# Substitutions in an antibody Fv against a HEPN domain

A protein surface rich in charged groups poses a chemical problem: each group that a binder covers loses some of its water and needs a suitable partner in return. The site studied here, on a HEPN domain-containing protein from Thermoprotei, was largely helical and mixed acidic and basic side chains with aromatic and aliphatic ones. All structures and effects described here came from computation rather than experiment.

Target sequence: MIREEALDWLEGALVDLNEAKEAFKRGSYHLAVFLSHQAVEKALKAYIIGFKRVRPPRSHDLLELLHVAGLELEVSDVELLTELSPYYVIARYPNAGLRKPWREIAEGTARRFLSIAEKVVHLVKQMFNHSS

Starting Fv: VH: EVQLVESGGGLVQPGGSLRLSCAASGFTYSNPSLTWVRQAPGKGLEWVSVIWGGGSTHYADSVKGRFTISRHNSKNTLFLQMNSLRAEDTAVYYCARVLGQGLFDVWGQGTTVTVSS VL: DIQMTQSPSSLSASVGDRVTITCRASQSIDDELNWYQQKPGKAPKLLIFAASFLNTGAPSRFSGSGSGTDFTLTISSLQPEDFATYYCQQDGSGGRATFGQGTKLEIK

Folding the sequences together gives this model.
């Protein structure tokens, strides 16, 4: 039932989440947020392939992926994903030479994004465990 | 902390075979995504192959059909089986961990393969 | 495959100089570009990820910029330990990474 491609995304999400946690412990908040975003993206893509049985959008936009996945999340969780989504996507919307290096990410910001990444990855992993 | 240690390099004749190993330690998860990257003497880095956490594999065109990437299920050990070796396969071979979609954040120190007639 | 072209191939510079290295992709890769530093006899080290994010432990004098096809690595004030070879790498979404040919930075 579970396809190799869906497992590639799920396993990648688990790796990125674990490494986001380790980066956070070291104070590497940029990396922690980047990997939190990647963990959510991969988890949503794994769910789309494994349970919706369609090709996921070629997208880093977490809200687009969440919409296609159809996962039910609390409003506060969707708000966090909305905040996290631009941390990858912002680099994709350059203002012709006006794009600035992003500023320092606060510990509290990184902690909030790590927590939503853990929640989403855990939810998707549970769905794979129950379907096996 | 994550560590990667390559082994299995050596001198081999053209047309020969060699199997490289990469021992991975320090992971708290069971299916890391791992890659091989090589560097010919005095040359740049060339990606060789990747194995993803779910088992999918990909190869550079220059090695497809001759090289096979794999891993041991019960060990954190990555392999590269190299068959039909050519002089241009002479290089230092690195293994590396893959984060995101292709970020190589941890590298081994490499193992040297020399293919000479 | 996506080809990555670095410029210059080599560069001589003095300590304290501002150094700029460029990388051009054969097609748009958005910000999916990483930079690595490699010293002789050593494995590469990750320096910058996602075009502009400095890896932890990398000195703040390093910065990256760009998106689409054109990318730049800048060293604001060159230090003795910065003499190395620098590689850009498109991250190979879907499993096929490619590297630039490298830029060797030498002391003048």
């Amino acid at each position: 039932m579970i396809r190799e491609e869906a497992l590639d995304w799920l396993e990648g999400a688990l790796v990125d989440l674990n490494e986001a946690k380790e980066a956070f412990k070291r104070g590497s908040y940029h990396l922690a947020v980047f990997l939190s975003h990647q963990a959510v993206e991969k988890a949503l893509k794994a769910y789309i392939i494994g349970f919706k049985r369609v090709r996921p959008p070629r997208s880093h936009d977490l809200l687009e992926l969440l919409h296609v996945a159809g996962l039910e999340l609390e409003v506060s969780d969707v708000e966090l994903l909305t905040e996290l989504s631009p941390y990858y996507v912002i680099a994709r919307y350059p203002n012709a030479g006006l794009r600035k290096p992003w500023r320092e990410i606060a510990e509290g910001t990184a902690r909030r994004f790590l927590s939503i990444a853990e929640k989403v990855v855990h939810l998707v992993k549970q769905m794979f465990n129950h379907s096996s | 902390e994550v560590q990667l240690v390559e082994s299995g390099g050596g001198l081999v004749q053209p047309g020969g075979s060699l199997r490289l190993s990469c021992a991975a330690s320090g992971f708290t998860y069971s299916n890391p995504s791992l890659t091989w990257v090589r560097q010919a003497p005095g040359k740049g880095l060339e990606w060789v192959s990747v194995i993803w956490g779910g088992g999918s594999t990909h190869y550079a065109d220059s090695v497809k059909g001759r090289f096979t990437i794999s891993r041991h299920n019960s060990k954190n050990t990555l392999f590269l089986q190299m068959n039909s070796l050519r002089a241009e396969d002479t290089a230092v071979y690195y293994c590396a961990r893959v984060l995101g979609q292709g970020l190589f954040d941890v590298w081994g120190q490499g193992t040297t393969v020399t293919v000479s007639s | 495959d996506i080809q990555m072209t670095q410029s210059p191939s080599s560069l001589s510079a003095s300590v304290g100089d501002r150094v700029t290295i460029t990388c051009r992709a054969s097609q748009s890769i958005d910000d999916e570009l990483n930079w690595y530093q490699q010293k002789p006899g050593k494995a590469p080290k990750l320096l910058i990820f996602a075009a502009s994010f400095l890896n932890t432990g990398a000195p703040s004098r390093f910065s990256g910029s760009g998106s689409g096809t054109d990318f730049t690595l800048t060293i604001s004030s060159l230090q003795p330990e910065d003499f190395a070879t620098y590689y850009c790498q498109q991250d190979g979404s879907g499993g096929r990474a490619t590297f630039g040919q490298g830029t060797k930075l030498e002391i003048k």

Residues were numbered sequentially along each chain. Every mutant was made from, and compared with, the best design so far, called the incumbent.

## Light-chain D31->N

The substitution D31->N in light-chain CDR-L1 was predicted to tighten binding. The aspartate had rested against target A91, whereas the asparagine formed a hydrogen bond to the backbone of target Y88. An amide can donate a hydrogen bond where a charged carboxylate cannot, which probably explained the gain. This mutant became the incumbent.

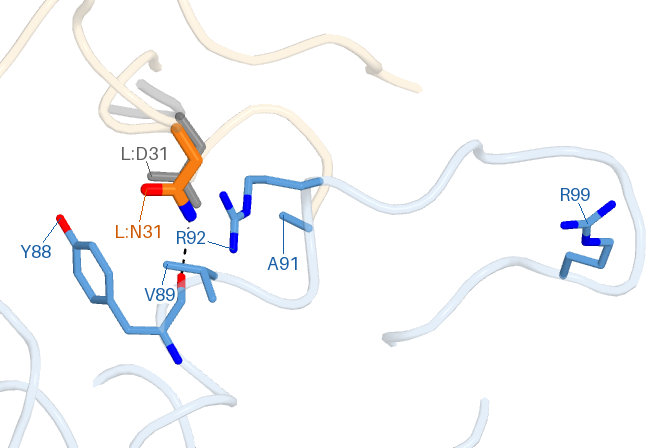
Light-chain D31->N near target Y88, A91 and R92, with the old side chain gray, the new one orange and target residues blue, as in all the close-ups. In every panel, a dashed line is a polar contact in that particular model; the description keeps to bonds found in a majority of the models.

## Heavy-chain G100->N

G100->N, in heavy-chain CDR-H3, was strongly disfavored by the calculation and was discarded. The glycine backbone had hydrogen-bonded to target D16 and K42, but the mutant could not be placed reliably on the target. With the main chain approaching so closely, there may have been no room for a side chain.

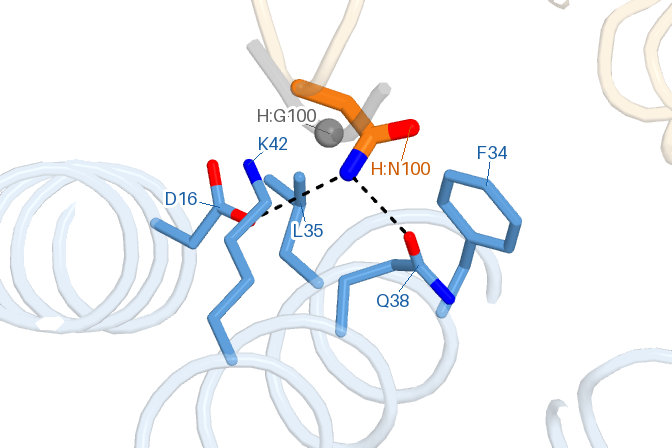
Heavy-chain G100->N among target D16, L35, Q38 and K42.

## Heavy-chain N31->V and L99->E, light-chain S52->V

Combining heavy-chain N31->V and L99->E with light-chain S52->V made the modelled interaction much weaker, so the incumbent stood. Heavy-chain N31 had hydrogen-bonded to target E11, heavy-chain L99 had lain against target E19 and L35, and light-chain S52 had touched target A91. No dependable complex emerged. Valine could not supply the side-chain bond to E11, and glutamate brought a charge toward the acidic E19, but this mutant alone could not apportion the blame.

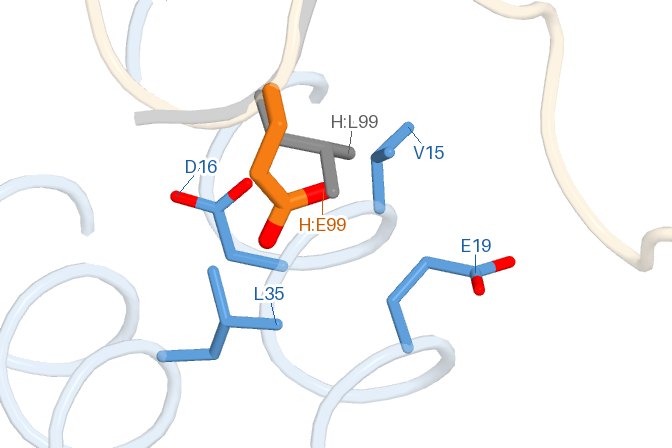
Heavy-chain L99->E, laid onto the earlier design's pose, near target D16, E19 and L35.

## Heavy-chain G54->D

The predicted effect of G54->D in heavy-chain CDR-H2 was strongly negative, and it was not kept. The backbone of G54, like those of heavy-chain G55 and S56, had hydrogen-bonded to target D8. The mutant's binding position was uncertain. A side chain may have distorted this glycine-rich loop, and a carboxylate next to D8 would probably have added repulsion.

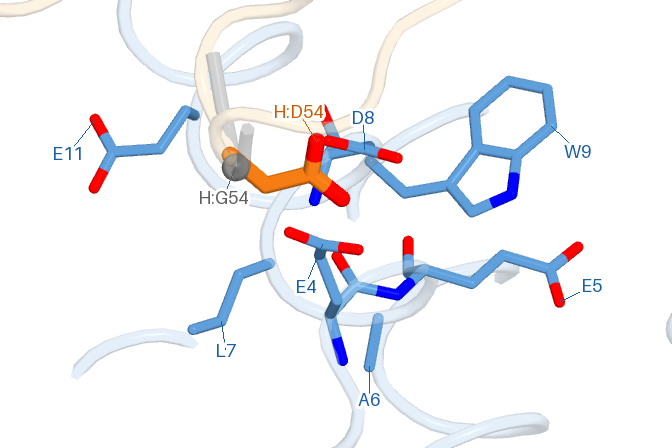
Heavy-chain G54->D, laid onto the earlier design's pose, near target E4, D8 and E11.

## Light-chain L54->W

With L54->W in light-chain CDR-L2, predicted binding was essentially unchanged, and leucine stayed. The leucine had touched target W102, while the tryptophan leaned on target P101. The larger side chain apparently just traded one peripheral contact for another.

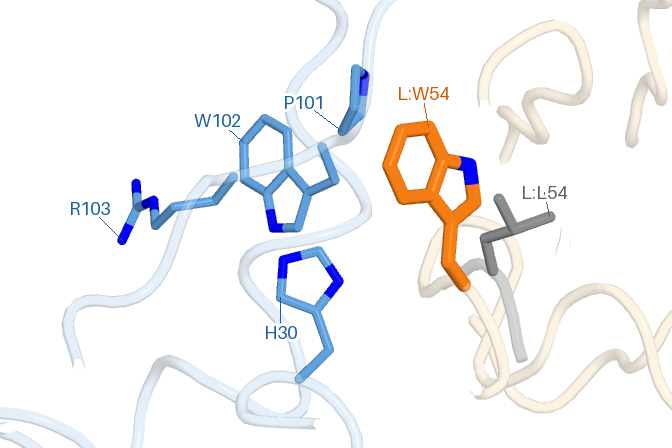
Light-chain L54->W beside target P101 and W102.

## Heavy-chain G54->Q, S56->Y and L99->H

A mutant carrying heavy-chain G54->Q, S56->Y and L99->H was predicted to bind far more weakly and was set aside. G54 and S56 had both bonded to target D8, and L99 had covered target E19 and L35. The new contacts could not be modelled with confidence. Crowding around D8 and a more polar residue against L35 were both plausible causes, and neither was isolated.

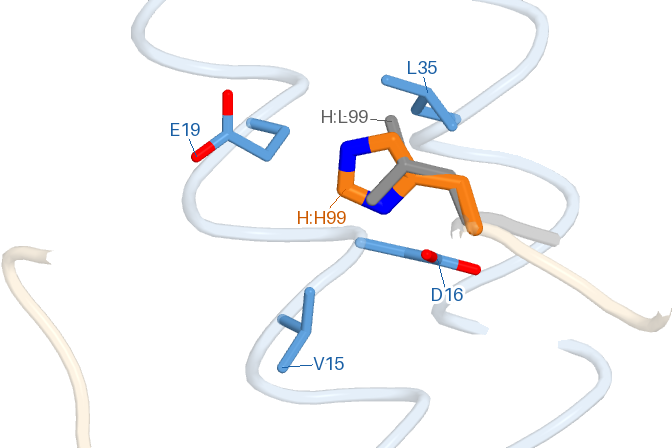
Heavy-chain L99->H, laid onto the earlier design's pose, near target V15, E19 and L35.

## Heavy-chain G100->Y

Heavy-chain G100->Y was computed to be highly unfavorable, and glycine was retained. Again no reliable complex replaced the one in which the glycine backbone met target D16 and K42. That a small amide and a large aromatic ring fared alike suggested a need for glycine's compactness or backbone flexibility.

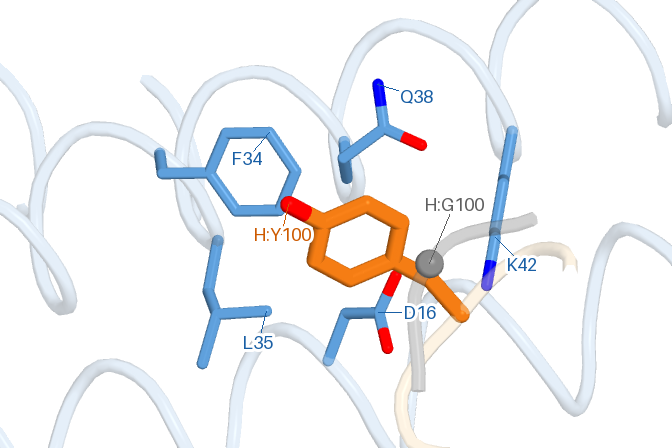
Heavy-chain G100->Y, laid onto the earlier design's pose, among target D16, F34, Q38 and K42.

## Heavy-chain W52->L

The calculation favored W52->L in heavy-chain CDR-H2. Both side chains lay against target D8, but in the mutant heavy-chain Y29 also made close contact with target E19. Removing the bulky indole may have let the neighboring loops settle better, although the contacts at position 52 did not themselves explain the gain. Leucine joined light-chain N31 in the incumbent.

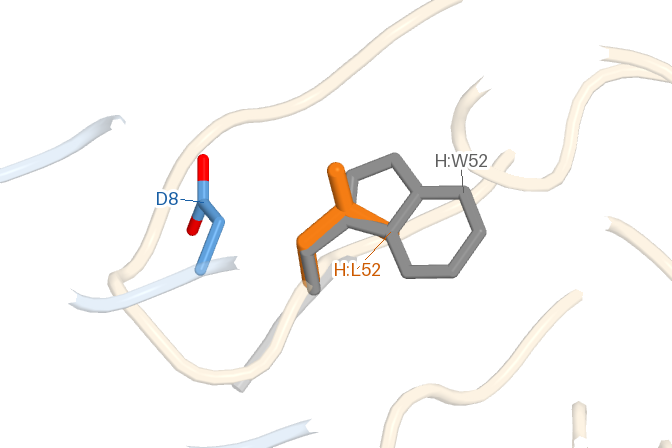
Heavy-chain W52->L beside target D8.

## Light-chain F53->I

F53->I in light-chain CDR-L2 was computed to be about neutral and was not adopted. The phenylalanine had touched target I90 and W102, and the isoleucine touched H30 and W102. Keeping a nonpolar group against W102 seemed to suffice, with or without an aromatic ring.

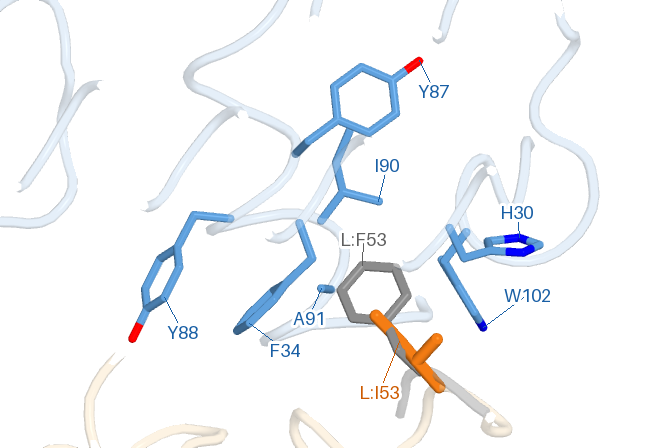
Light-chain F53->I near target H30, I90 and W102.

## Light-chain E32->D, L54->T and G94->Y

When light-chain E32->D, L54->T and G94->Y were introduced together, the modelled interaction got stronger, and all three entered the incumbent. In CDR-L1, E32 had by this stage bonded only to target H60, whereas the shorter aspartate bonded to both H60 and Y88. Neither leucine nor threonine at position 54 made a lasting contact.

In CDR-L3, G94 had made no persistent contact either, but tyrosine lay against target W9 and K42 and hydrogen-bonded to the lysine. Light-chain F53 also gained a contact with target F34. A tyrosine ring and hydroxyl suited such a partly nonpolar, partly charged patch, yet no single substitution could be credited.

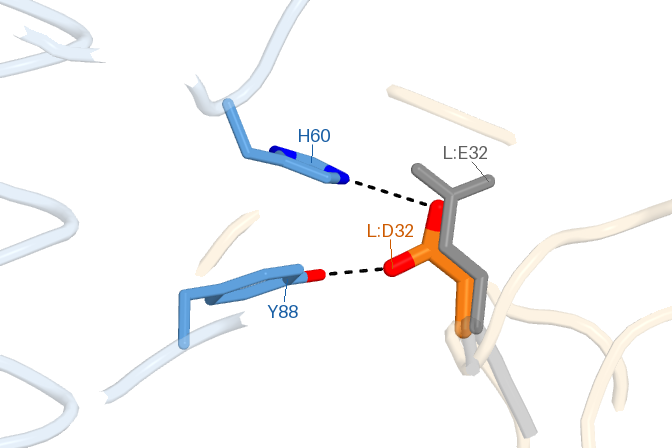
Light-chain E32->D beside target H60 and Y88.

## Light-chain F53->W

Light-chain F53->W left the modelled interaction about as strong as before, so phenylalanine remained. Contacts with target F34, A91 and W102 gave way to contacts with H30, W102 and I105. Elsewhere, the backbone of light-chain T54 gained a hydrogen bond to target H30, while light-chain D30 lost its packing against target R92. The gains and losses appeared to cancel.

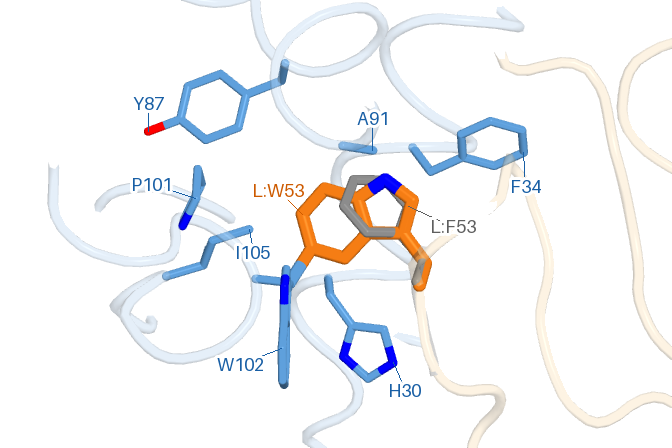
Light-chain F53->W near target H30, F34, W102 and I105.

## Heavy-chain L99->E

On its own, heavy-chain L99->E was predicted to weaken binding greatly, and it was rejected. Leucine had fitted against target E19 and L35, whereas the glutamate mutant yielded no trustworthy complex. A carboxylate probably suited neither the acidic neighbor nor the nonpolar one. This substitution could therefore have accounted for the loss in the earlier triple mutant that contained it, without showing that the two valines were harmless.

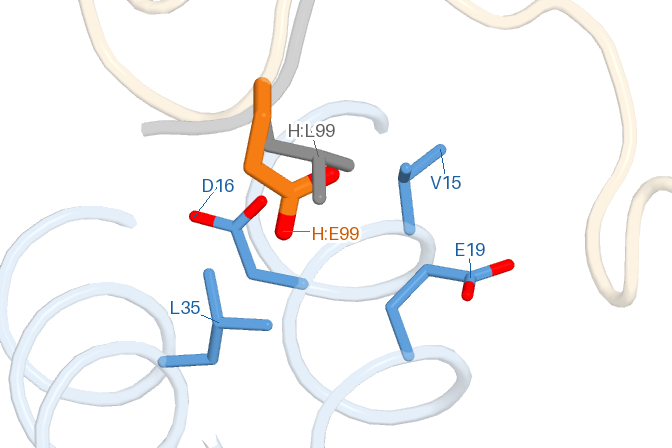
Heavy-chain L99->E, laid onto the earlier design's pose, near target V15, D16, E19 and L35.

## Heavy-chain Y29->L and L99->Y, light-chain F53->Y

Heavy-chain Y29->L and L99->Y, together with light-chain F53->Y, had a large negative predicted effect and were not carried forward. Heavy-chain Y29 had covered target V15, N18 and E19 and hydrogen-bonded to E19. Heavy-chain L99 had met target E19 and L35, and light-chain F53 had met target F34, A91 and W102. The mutant's placement was unreliable. Loss of the Y29 hydroxyl or crowding at position 99 might have been responsible, but the effects could not be separated.

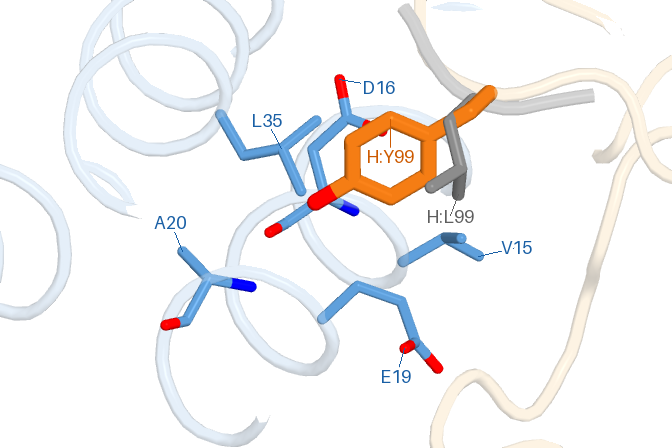
Heavy-chain L99->Y, laid onto the earlier design's pose, near target E19, A20 and L35.

## Light-chain D32->S

The calculation was indifferent to light-chain D32->S, and the incumbent was kept. Aspartate had bonded to target H60 and Y88, while serine only grazed H60. Light-chain N31 and S67 also lost contact with target R92. The contacts did not explain why these losses cost so little, though the aspartate's bonds may have barely repaid the removal of water from its charge.

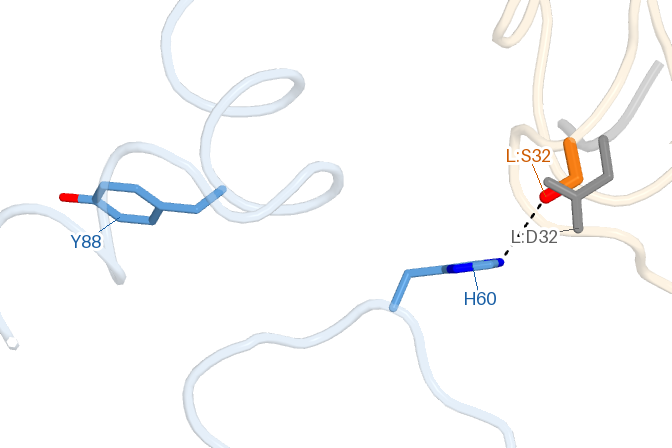
Light-chain D32->S beside target H60 and Y88.

## Heavy-chain T28->N

T28->N in heavy-chain CDR-H1 had no appreciable predicted effect, and threonine stayed. Both residues hydrogen-bonded to target N18, so a hydroxyl and an amide seemed to serve equally well.

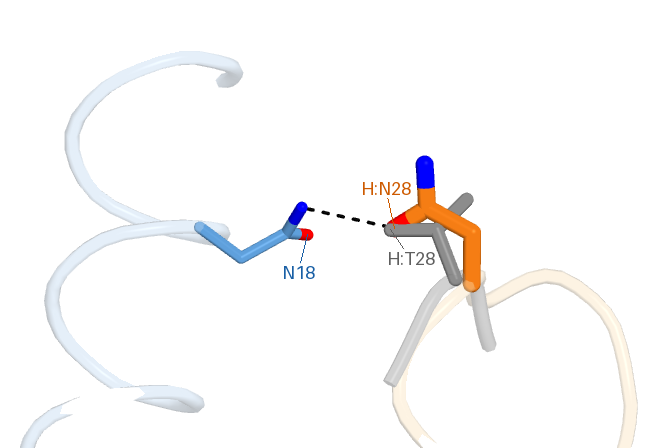
Heavy-chain T28->N beside target N18.

## Heavy-chain L52->A

The heavy-chain L52->A mutant was predicted to bind more weakly and did not replace the incumbent. Alanine still touched target D8, as leucine had. However, light-chain Y94 lost its contact with target W9 and its hydrogen bond to K42, and light-chain F53 lost its contact with target F34. Since leucine outperformed both tryptophan and alanine, intermediate bulk probably helped to seat the whole Fv.

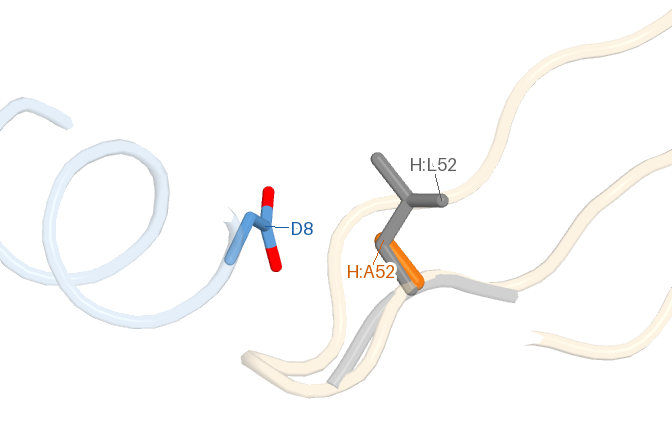
Heavy-chain L52->A beside target D8.

## The resulting design and its interface

The best design carried heavy-chain W52->L and light-chain D31->N, E32->D, L54->T and G94->Y. It was predicted to bind far more tightly than the starting Fv, and its interface was modelled with confidence.

Final Fv: VH: EVQLVESGGGLVQPGGSLRLSCAASGFTYSNPSLTWVRQAPGKGLEWVSVILGGGSTHYADSVKGRFTISRHNSKNTLFLQMNSLRAEDTAVYYCARVLGQGLFDVWGQGTTVTVSS VL: DIQMTQSPSSLSASVGDRVTITCRASQSIDNDLNWYQQKPGKAPKLLIFAASFTNTGAPSRFSGSGSGTDFTLTISSLQPEDFATYYCQQDGSYGRATFGQGTKLEIK

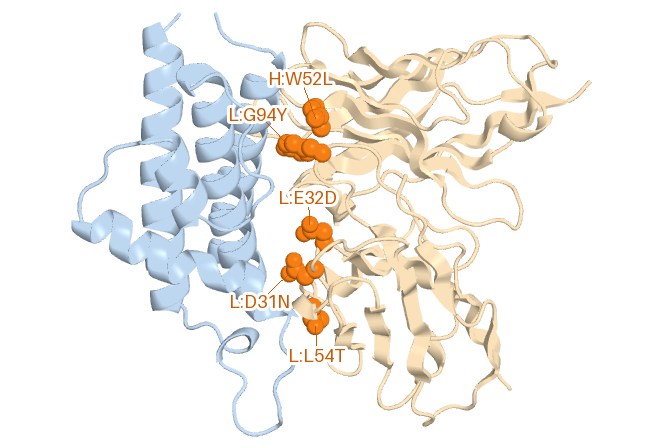
The final complex, with the target pale blue, the binder pale orange and side chains that differ from the start as orange spheres.

In the heavy chain, the predictions favored glycine at positions 54 and 100, where the backbone bonded to target D8 and to D16 and K42, respectively. They also favored a medium-sized nonpolar residue at 52 and leucine at 99, against target E19 and L35. Heavy-chain Y29 and R97 supplied a hydrogen bond and a salt bridge to target E19, though neither was tested alone. Either small polar residue tried at heavy-chain 28 satisfied target N18.

In the light chain, the predictions favored a neutral amide at 31, facing the backbone of target Y88. Tyrosine at 94, against target W9 and K42, was favored as part of a combination. Position 53 accepted nonpolar side chains of several sizes against target W102, and positions 32 and 54 appeared tolerant.

The calculations argued most strongly against adding side chains at heavy-chain glycines 54 and 100, and against placing a carboxylate close to target D8 or E19.